Designing an antibody against ribonuclease VapC

The target is ribonuclease VapC from Actinomycetota. Its site is a mostly helical surface where hydrophobic side chains lie among charged ones, and the binder is an antibody Fv.

Target sequence: MSVSVCVDSCVAFKWFAPADEPGLEEALALLRAHRDGEIALVAPSLLRAEVTNSLRYSGCGLDALQGAVQDLTRFHIEFVEPDDGILSHAAALALEHGISVYDAIFLAVAIQRKCALVSADRKAFGRITPSVCEIKLL

Starting antibody: VH: EVQLVESGGGLVQPGGSLRLSCAASGFRIRIRAIHWVRQAPGKGLEWVASIDGLDGGTSYADSVKGRFTISADTSKNTAYLQMNSLRAEDTAVYYCARDHSKDEDRYLDYWGQGTLVTVSS VL: DIQMTQSPSSLSASVGDRVTITCRASQSIGNLLAWYQQKPGKAPKLLIYSASTLQSGVPSRFSGSRSGTDFTLTISSLQPEDFATYYCQQSYSYSGEILTFGQGTKVEIK

Co-folded model of the target and the binder:
């Protein structure tokens, strides 16, 4: 059985980013490991909208945006819909740690799935202790 | 917006070498596979080689193994086909094409316009 | 290697005809088959993937089906722009010849 790893939107954005993107090789290694079955990538379904929006503001045209949407489906990431339980937990985490509810949803999914959260967002996740969730910062 | 543009075709003598380029735009080749498919004049389509942009894995048709090398420069979003020890039967239009996925249903959803390679004395 | 045998090699038809092209795989490949259209001097264009799924932008008069190792491309009412050569392609193989095309079927004006 492969080990689950939760990724946030900033990590997934790197898959589509320019060649000079910081942390690109680490992000690609996660995707390779997932495709090879060594790990199982999970994320809140919110990730799809956030990556698409980030690409829009990076200057991508319509074909590129729609292509990225299709690629996120094609990668076979397990997308988790936030139910009342996840969202209630995310609200508590957001207040406790001073992060947005959007960021806290990623943390709540990682905790529910008992897996690490991989992120490049030190502002959101840099102060989260391992007793809450294992965080791997790129 | 998705485009593939081949270049580098031309006339070459048997035993010679040529390098084809496939410049991609509208997507990143590092998360896709790129194939070369050729078509000899008046003949059908023949798959030549593929490269997986994510892990660099390559595959070759038996007819070109040991003579052709496919590669990619992901920073330039460009794939290449190095063709050595060329033979008359390598004369063809060479297309590059993007596939859906290496590990799933592999269909070629976007194709370039092709570049002609003529191997003649 | 998986061999793809198309039939017929060529056919003549009139505008409005129903045209059927068959592709036979040398072994079971499930639904892992694509169909392409190619007009003279142009690159091939994807029509159908996964045996029966129509690519975006392809007219609904095109359809694909499978019976065992036999695959069929059907054009329900041939149009002037459909005179072209059609190729099938297997996507089942993971080693060796990982993509194999049929030899093509030329559809001509009667």
């Amino acid at each position: 059985m492969s080990v689950s790893v939760c990724v946030d939107s900033c990590v997934a954005f790197k898959w589509f980013a320019p060649a000079d993107e910081p942390g690109l090789e680490e992000a690609l290694a996660l995707l390779r490991a997932h495709r090879d079955g060594e790990i199982a990538l999970v994320a809140p379904s919110l990730l799809r909208a956030e990556v698409t929006n980030s690409l829009r503001y990076s200057g991508c045209g319509l074909d590129a945006l729609q292509g990225a949407v299709q690629d996120l489906t094609r990668f076979h990431i397990e997308f988790v819909e936030p139910d009342d339980g996840i969202l209630s937990h995310a609200a508590a985490l957001a207040l406790e740690h001073g992060i947005s509810v959007y960021d806290a949803i990623f943390l709540a999914v990682a905790i529910q799935r008992k897996c690490a959260l991989v992120s490049a967002d030190r502002k959101a996740f840099g102060r989260i202790t391992p007793s809450v969730c294992e965080i791997k910062l790129l | 917006e998705v485009q593939l543009v081949e270049s580098g075709g031309g006339l070459v003598q048997p035993g010679g070498s040529l390098r084809l380029s496939c410049a991609a735009s509208g997507f990143r080749i590092r998360i896709r596979a790129i194939h070369w498919v050729r078509q000899a004049p008046g003949k059908g389509l023949e798959w030549v080689a593929s490269i997986d942009g994510l892990d660099g894995g390559t595959s070759y048709a038996d007819s070109v193994k040991g003579r052709f090398t496919i590669s990619a420069d992901t920073s330039k979003n460009t794939a290449y086909l190095q063709m050595n020890s060329l033979r008359a039967e390598d004369t063809a239009v060479y297309y590059c094409a993007r596939d859906h996925s290496k590990d799933e249903d592999r269909y070629l959803d976007y194709w370039g316009q092709g570049t002609l390679v003529t191997v003649s004395s | 290697d998986i061999q793809m045998t198309q039939s017929p090699s060529s056919l003549s038809a009139s505008v409005g005809d129903r045209v059927t092209i068959t592709c036979r795989a040398s072994q079971s490949i499930g639904n892992l088959l694509a169909w392409y259209q190619q007009k003279p001097g142009k690159a091939p264009k994807l029509l159908i993937y996964s045996a029966s799924t129509l690519q975006s932008g392809v007219p609904s008069r095109f359809s694909g089906s499978r019976s065992g190792t036999d695959f069929t491309l059907t054009i329900s009412s041939l149009q002037p722009e459909d005179f072209a050569t059609y190729y099938c392609q297997q996507s089942y193989s993971y080693s060796g010849e990982i993509l194999t095309f049929g030899q093509g079927t030329k559809v001509e004006i009667k």

All structures and changes in binding here come from computation, not experiment. Residues are numbered sequentially along each chain, without an antibody numbering scheme. The starting design meets the target through its heavy chain and serves as the first lead, and each trial is compared with the current lead.

What does heavy S101P do in CDR-H3? It is predicted to improve binding, and becomes the current lead. Serine only grazes target Arg74, whereas proline rests against target Asp71 and Phe75. Nearby, heavy Asp103 gains a salt bridge to target Arg74 and a hydrogen bond to target His76. Target Arg74 also loses its close approach to the like-charged heavy Arg32, along with a hydrogen bond to the heavy His100 backbone. Proline's rigid ring may hold the loop in a shape that suits the site.

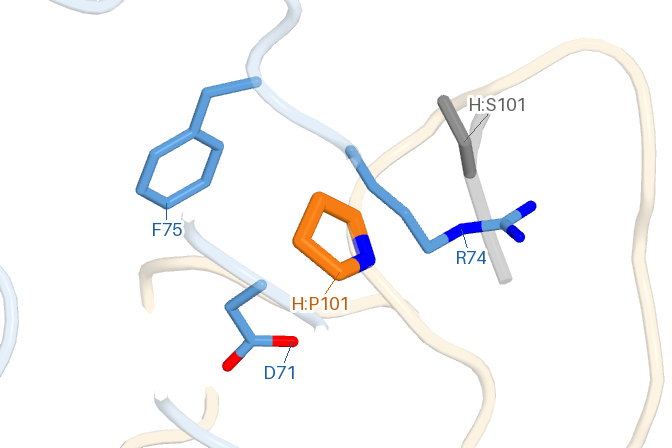
Heavy S101P is shown with the old side chain in gray, the new one in orange, and target Asp71, Arg74 and Phe75 in blue. In every panel, a dashed line is a polar contact in that particular model; only those that persist from model to model count as bonds in the text.

How does the neighboring heavy K102F fare? It outperforms the current lead in silico and is carried forward. Lysine lies against target Arg35, while phenylalanine keeps that contact and also reaches target Leu31 and Phe75. An uncharged ring probably suits this hydrophobic patch better than a positive side chain beside an arginine.

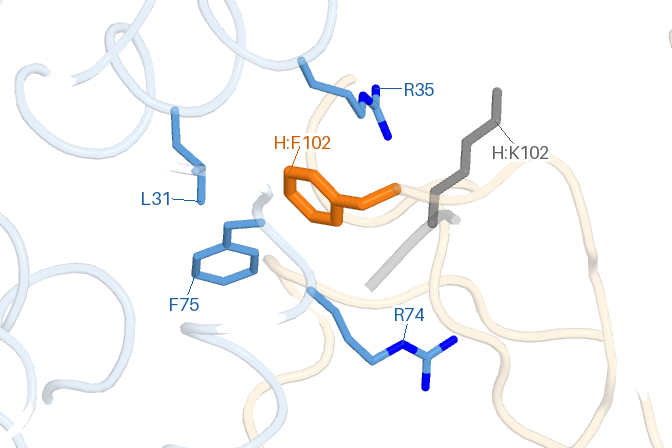
Heavy K102F appears with target Leu31, Arg35, Arg74 and Phe75.

What happens when heavy R32Y in CDR-H1 joins heavy H100F in CDR-H3? The pair is predicted to boost binding, and both mutations enter the current lead. Heavy Tyr32 replaces a salt bridge to target Asp71 with a hydrogen bond and packing. Heavy Phe100 touches target Asp71, Arg74 and Phe75, just as histidine does. The new rings may fit more snugly, but this trial cannot divide the credit.

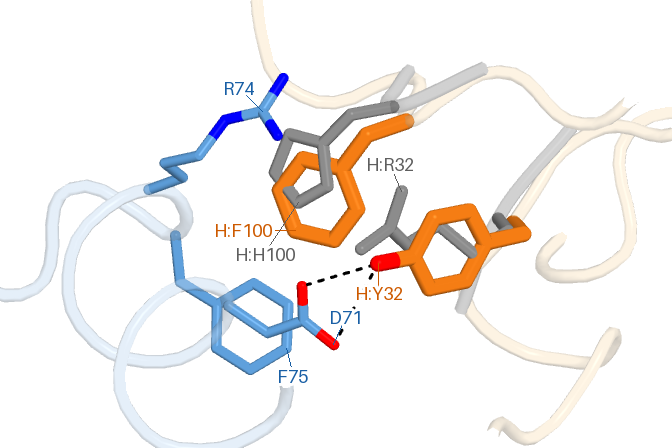
Heavy R32Y and H100F are drawn with target Asp71, Arg74 and Phe75.

What comes of heavy R30N in CDR-H1? It is predicted to be tolerated, without gain, so the current lead stands. Arginine hydrogen-bonds to the backbone of target Lys14, Trp15 and Ala17 and leans on target Leu24 and Leu28. Asparagine retains only the Leu28 contact. New packing of heavy Arg28 against target Ala17 and Pro18 may offset the loss.

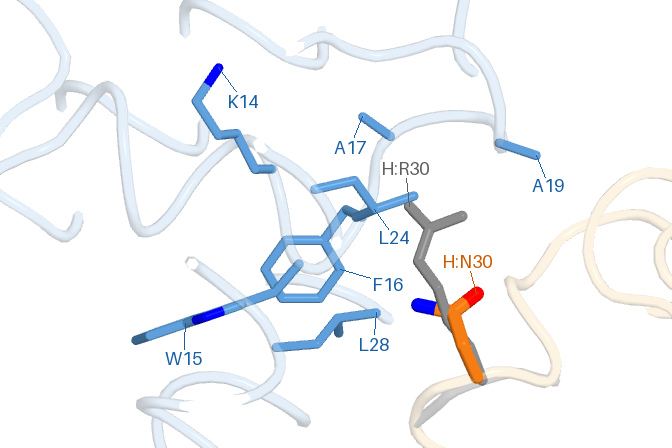
Heavy R30N is shown near target Lys14, Trp15, Ala17, Leu24 and Leu28.

How about heavy Y107F in CDR-H3? Predicted binding stays about level, and tyrosine remains. Removing the hydroxyl removes a hydrogen bond to target Arg74, which phenylalanine merely brushes. That bond appears to contribute little.

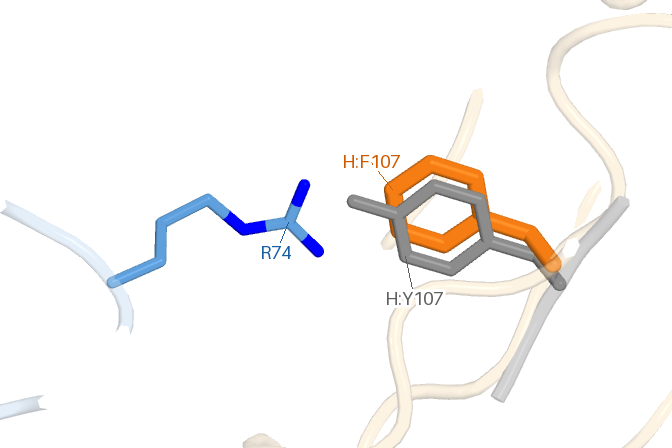
Heavy Y107F appears beside target Arg74.

What does a ring at heavy position 30 do, as in R30Y? The variant roughly matches the current lead in silico and is not adopted. Tyrosine reproduces arginine's backbone hydrogen bonds and leucine contacts and adds packing against target Trp15. Meanwhile, heavy Ile31 loses touch with target Phe75, so gains and losses may cancel.

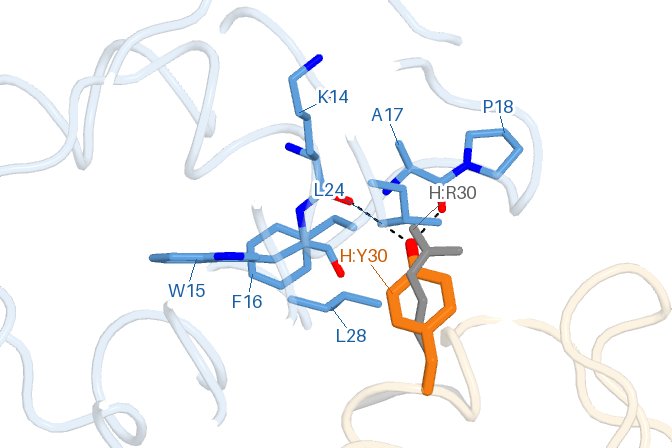
Heavy R30Y is drawn with target Lys14, Trp15, Ala17, Leu24 and Leu28.

And a branched side chain, as in heavy R30I? This too is predicted to be neutral, and arginine stays. Isoleucine touches only target Leu28, giving up the bonds to the target backbone, and heavy Arg28 loses its bond to the backbone of target Phe16. Since such different residues perform alike, the hydrogen bonds from heavy position 30 seem dispensable.

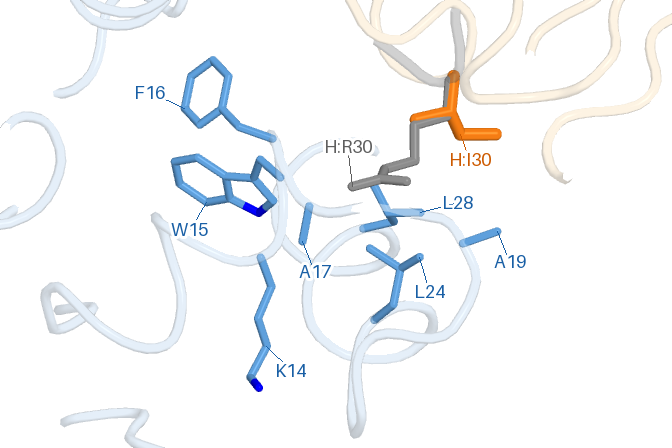
Heavy R30I is shown with target Lys14, Trp15, Ala17, Leu24 and Leu28.

What follows from heavy F102R in CDR-H3? It is predicted to impair binding severely and is discarded. Arginine hydrogen-bonds to target His76 and the backbone of target Phe75, but gives up the ring's packing against target Leu31, Arg35 and Phe75. The salt bridge from heavy Asp103 to target Arg74 also disappears. New polar contacts apparently cannot repay the lost hydrophobic fit, especially with a positive charge among the target's arginines.

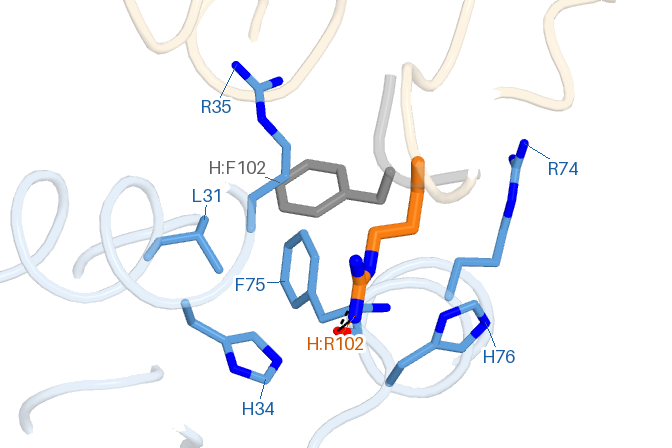
Heavy F102R appears with target Leu31, Arg35, Arg74, Phe75 and His76.

How do heavy R28F in CDR-H1 and heavy D55L in CDR-H2 perform together? They underperform in silico, and neither is kept. Heavy Phe28 still touches target Phe16 but cannot make arginine's hydrogen bonds to the backbone of target Phe16 and Ala17. Heavy Leu55 lies against target Arg32 and Arg35, shedding a like-charge approach to target Asp36 but also the salt bridge to Arg35. Either polar loss could be responsible.

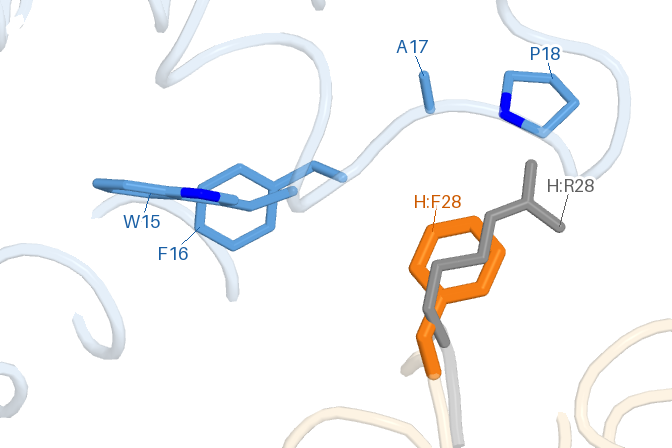
Heavy R28F is drawn beside target Trp15, Phe16, Ala17 and Pro18.

What is the effect of heavy F100W with heavy P101Q? This CDR-H3 pair is predicted to diminish binding, leaving the current lead in place. Tryptophan meets the same target residues as phenylalanine: Asp71, Arg74 and Phe75. In the current lead, heavy Pro101 bonds to target Arg35 through its backbone, and glutamine also hydrogen-bonds to that residue. The contacts do not explain the decline, though extra bulk or a looser loop might.

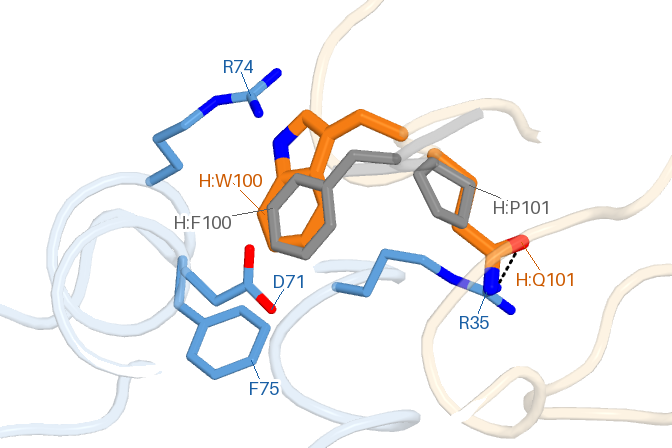
Heavy F100W and P101Q are shown with target Arg35, Asp71, Arg74 and Phe75.

What about two lysines, heavy R30K and F102K? Together they are predicted to be damaging and are dropped. The antibody shifts on the target, and heavy Lys30 keeps only the contact with target Leu28. Heavy Lys102 lies against target His34, Arg35 and His76, abandoning target Leu31 and Phe75. Heavy Arg98 gains a salt bridge to target Asp71, but heavy Ile31 and Leu54 lose hydrophobic contacts. Earlier single mutations make position 102 the likelier cause.

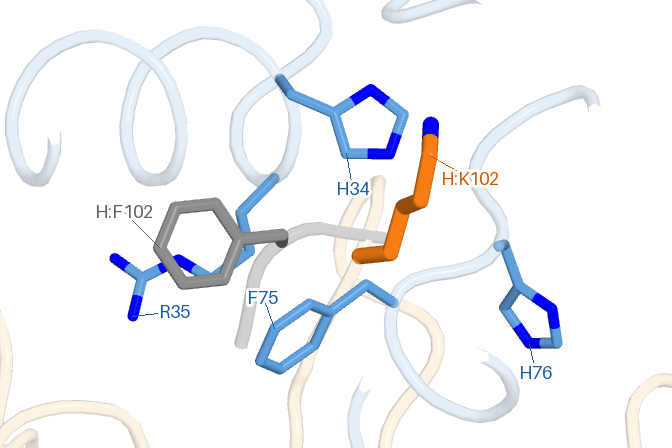
Heavy F102K appears with target His34, Arg35, Phe75 and His76, with the old binder overlaid on the new pose.

How does heavy F100L compare? Leucine is predicted to impair binding, so phenylalanine stays. It still touches target Asp71, Arg74 and Phe75, and its backbone adds a hydrogen bond to Arg74. In CDR-H1, however, heavy Arg28 loses its hold on target Phe16, and heavy Arg30 its bond to the target Lys14 backbone. The flat ring may help seat the wider interface.

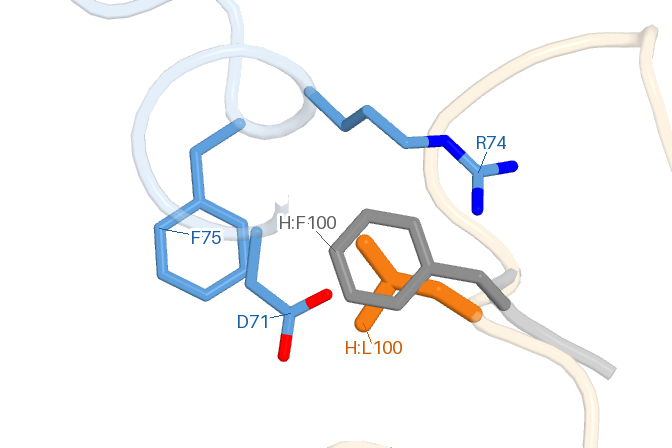
Heavy F100L is drawn with target Asp71, Arg74 and Phe75.

What results from heavy R30M in CDR-H1 plus heavy L54Q in CDR-H2? The combination underperforms in silico and is set aside. Methionine keeps the contacts with target Leu24 and Leu28 but not the backbone hydrogen bonds. Glutamine stays against target Arg32 and Arg35 while losing leucine's packing with target Leu28 and Leu31. Given the tolerance of heavy position 30, that hydrophobic loss is the more plausible cause, though it is not tested alone.

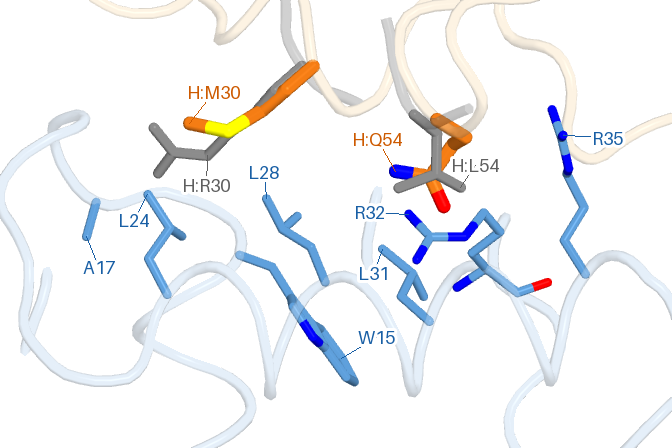
Heavy R30M and L54Q are shown with target Leu24, Leu28, Leu31, Arg32 and Arg35.

Where do heavy G26V in CDR-H1 and heavy L54I in CDR-H2 take the design? They are predicted to be tolerated, with no clear change, and the current lead holds. Valine settles against target Asp63 and Ala64, where glycine hardly reaches Ala64. Isoleucine loses target Leu28 but keeps target Leu31, Arg32 and Arg35, while heavy Arg28 loses its bonds to the target backbone. A similar hydrophobic residue may suffice at heavy position 54, although the two mutations could offset each other.

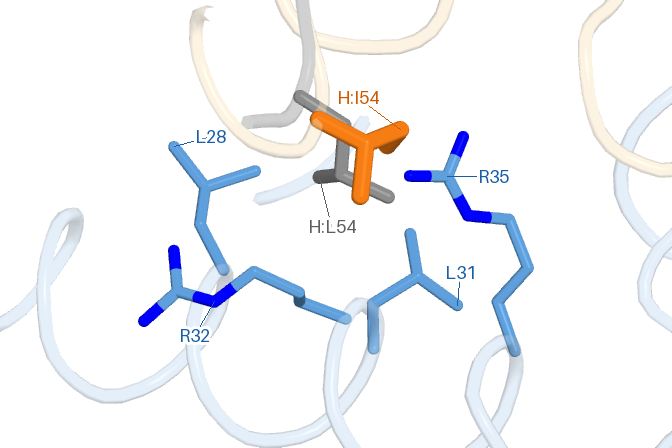
Heavy L54I appears with target Leu28, Leu31, Arg32 and Arg35.

What do heavy D55N in CDR-H2 and heavy F102V in CDR-H3 bring? They are predicted to diminish binding sharply, and neither is retained. Asparagine forfeits the salt bridge to target Arg35 and only skims the surface. Valine reaches target Phe75 but falls short of target Leu31 and Arg35. The backbone bond from heavy Pro101 to target Arg35 goes too, so the decline may reflect combined losses around that arginine.

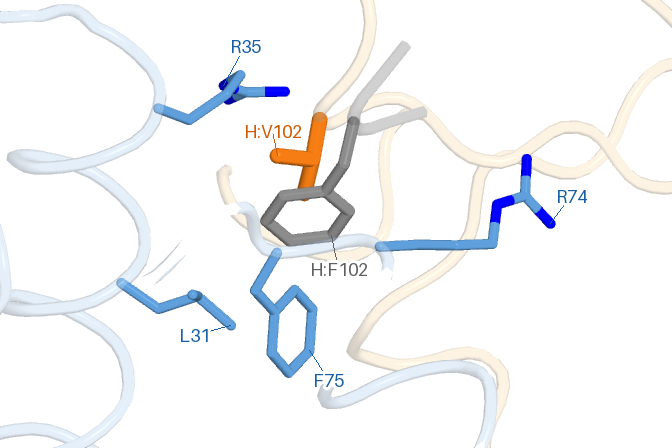
Heavy F102V is drawn with target Leu31, Arg35, Arg74 and Phe75.

Which design comes out best? The one carrying heavy R32Y, H100F, S101P and K102F, with the light chain unchanged, far outperforms the starting antibody in silico, and its interface is modelled with confidence.

Final antibody: VH: EVQLVESGGGLVQPGGSLRLSCAASGFRIRIYAIHWVRQAPGKGLEWVASIDGLDGGTSYADSVKGRFTISADTSKNTAYLQMNSLRAEDTAVYYCARDFPFDEDRYLDYWGQGTLVTVSS VL: DIQMTQSPSSLSASVGDRVTITCRASQSIGNLLAWYQQKPGKAPKLLIYSASTLQSGVPSRFSGSRSGTDFTLTISSLQPEDFATYYCQQSYSYSGEILTFGQGTKVEIK

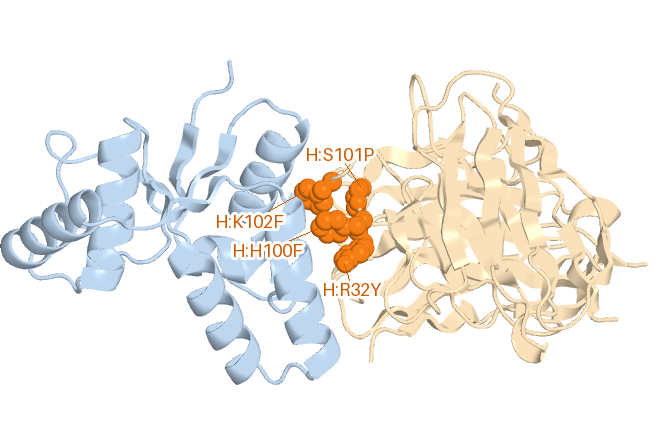
The whole final complex shows the target in pale blue and the antibody in pale orange, with side chains that differ from the start as orange spheres.

What does this target want from a binder? The predictions most clearly favor phenylalanine at heavy 102, spanning target Leu31, Arg35 and Phe75, next to proline at heavy 101. They prefer phenylalanine to leucine at heavy 100, and support heavy Tyr32 against target Asp71 as part of a pair with it. Less directly, paired mutations favor a hydrophobic residue at heavy 54 and keeping the polar contacts of heavy Asp55 with target Arg35 and, more doubtfully, heavy Arg28 with the target backbone. Heavy 30 accepts varied side chains, and heavy 107 can spare its hydroxyl. The predictions disfavor a positive charge at heavy 102, as well as combinations that shrink that residue, remove the neighboring proline or strip away contacts around target Leu31 and Arg35.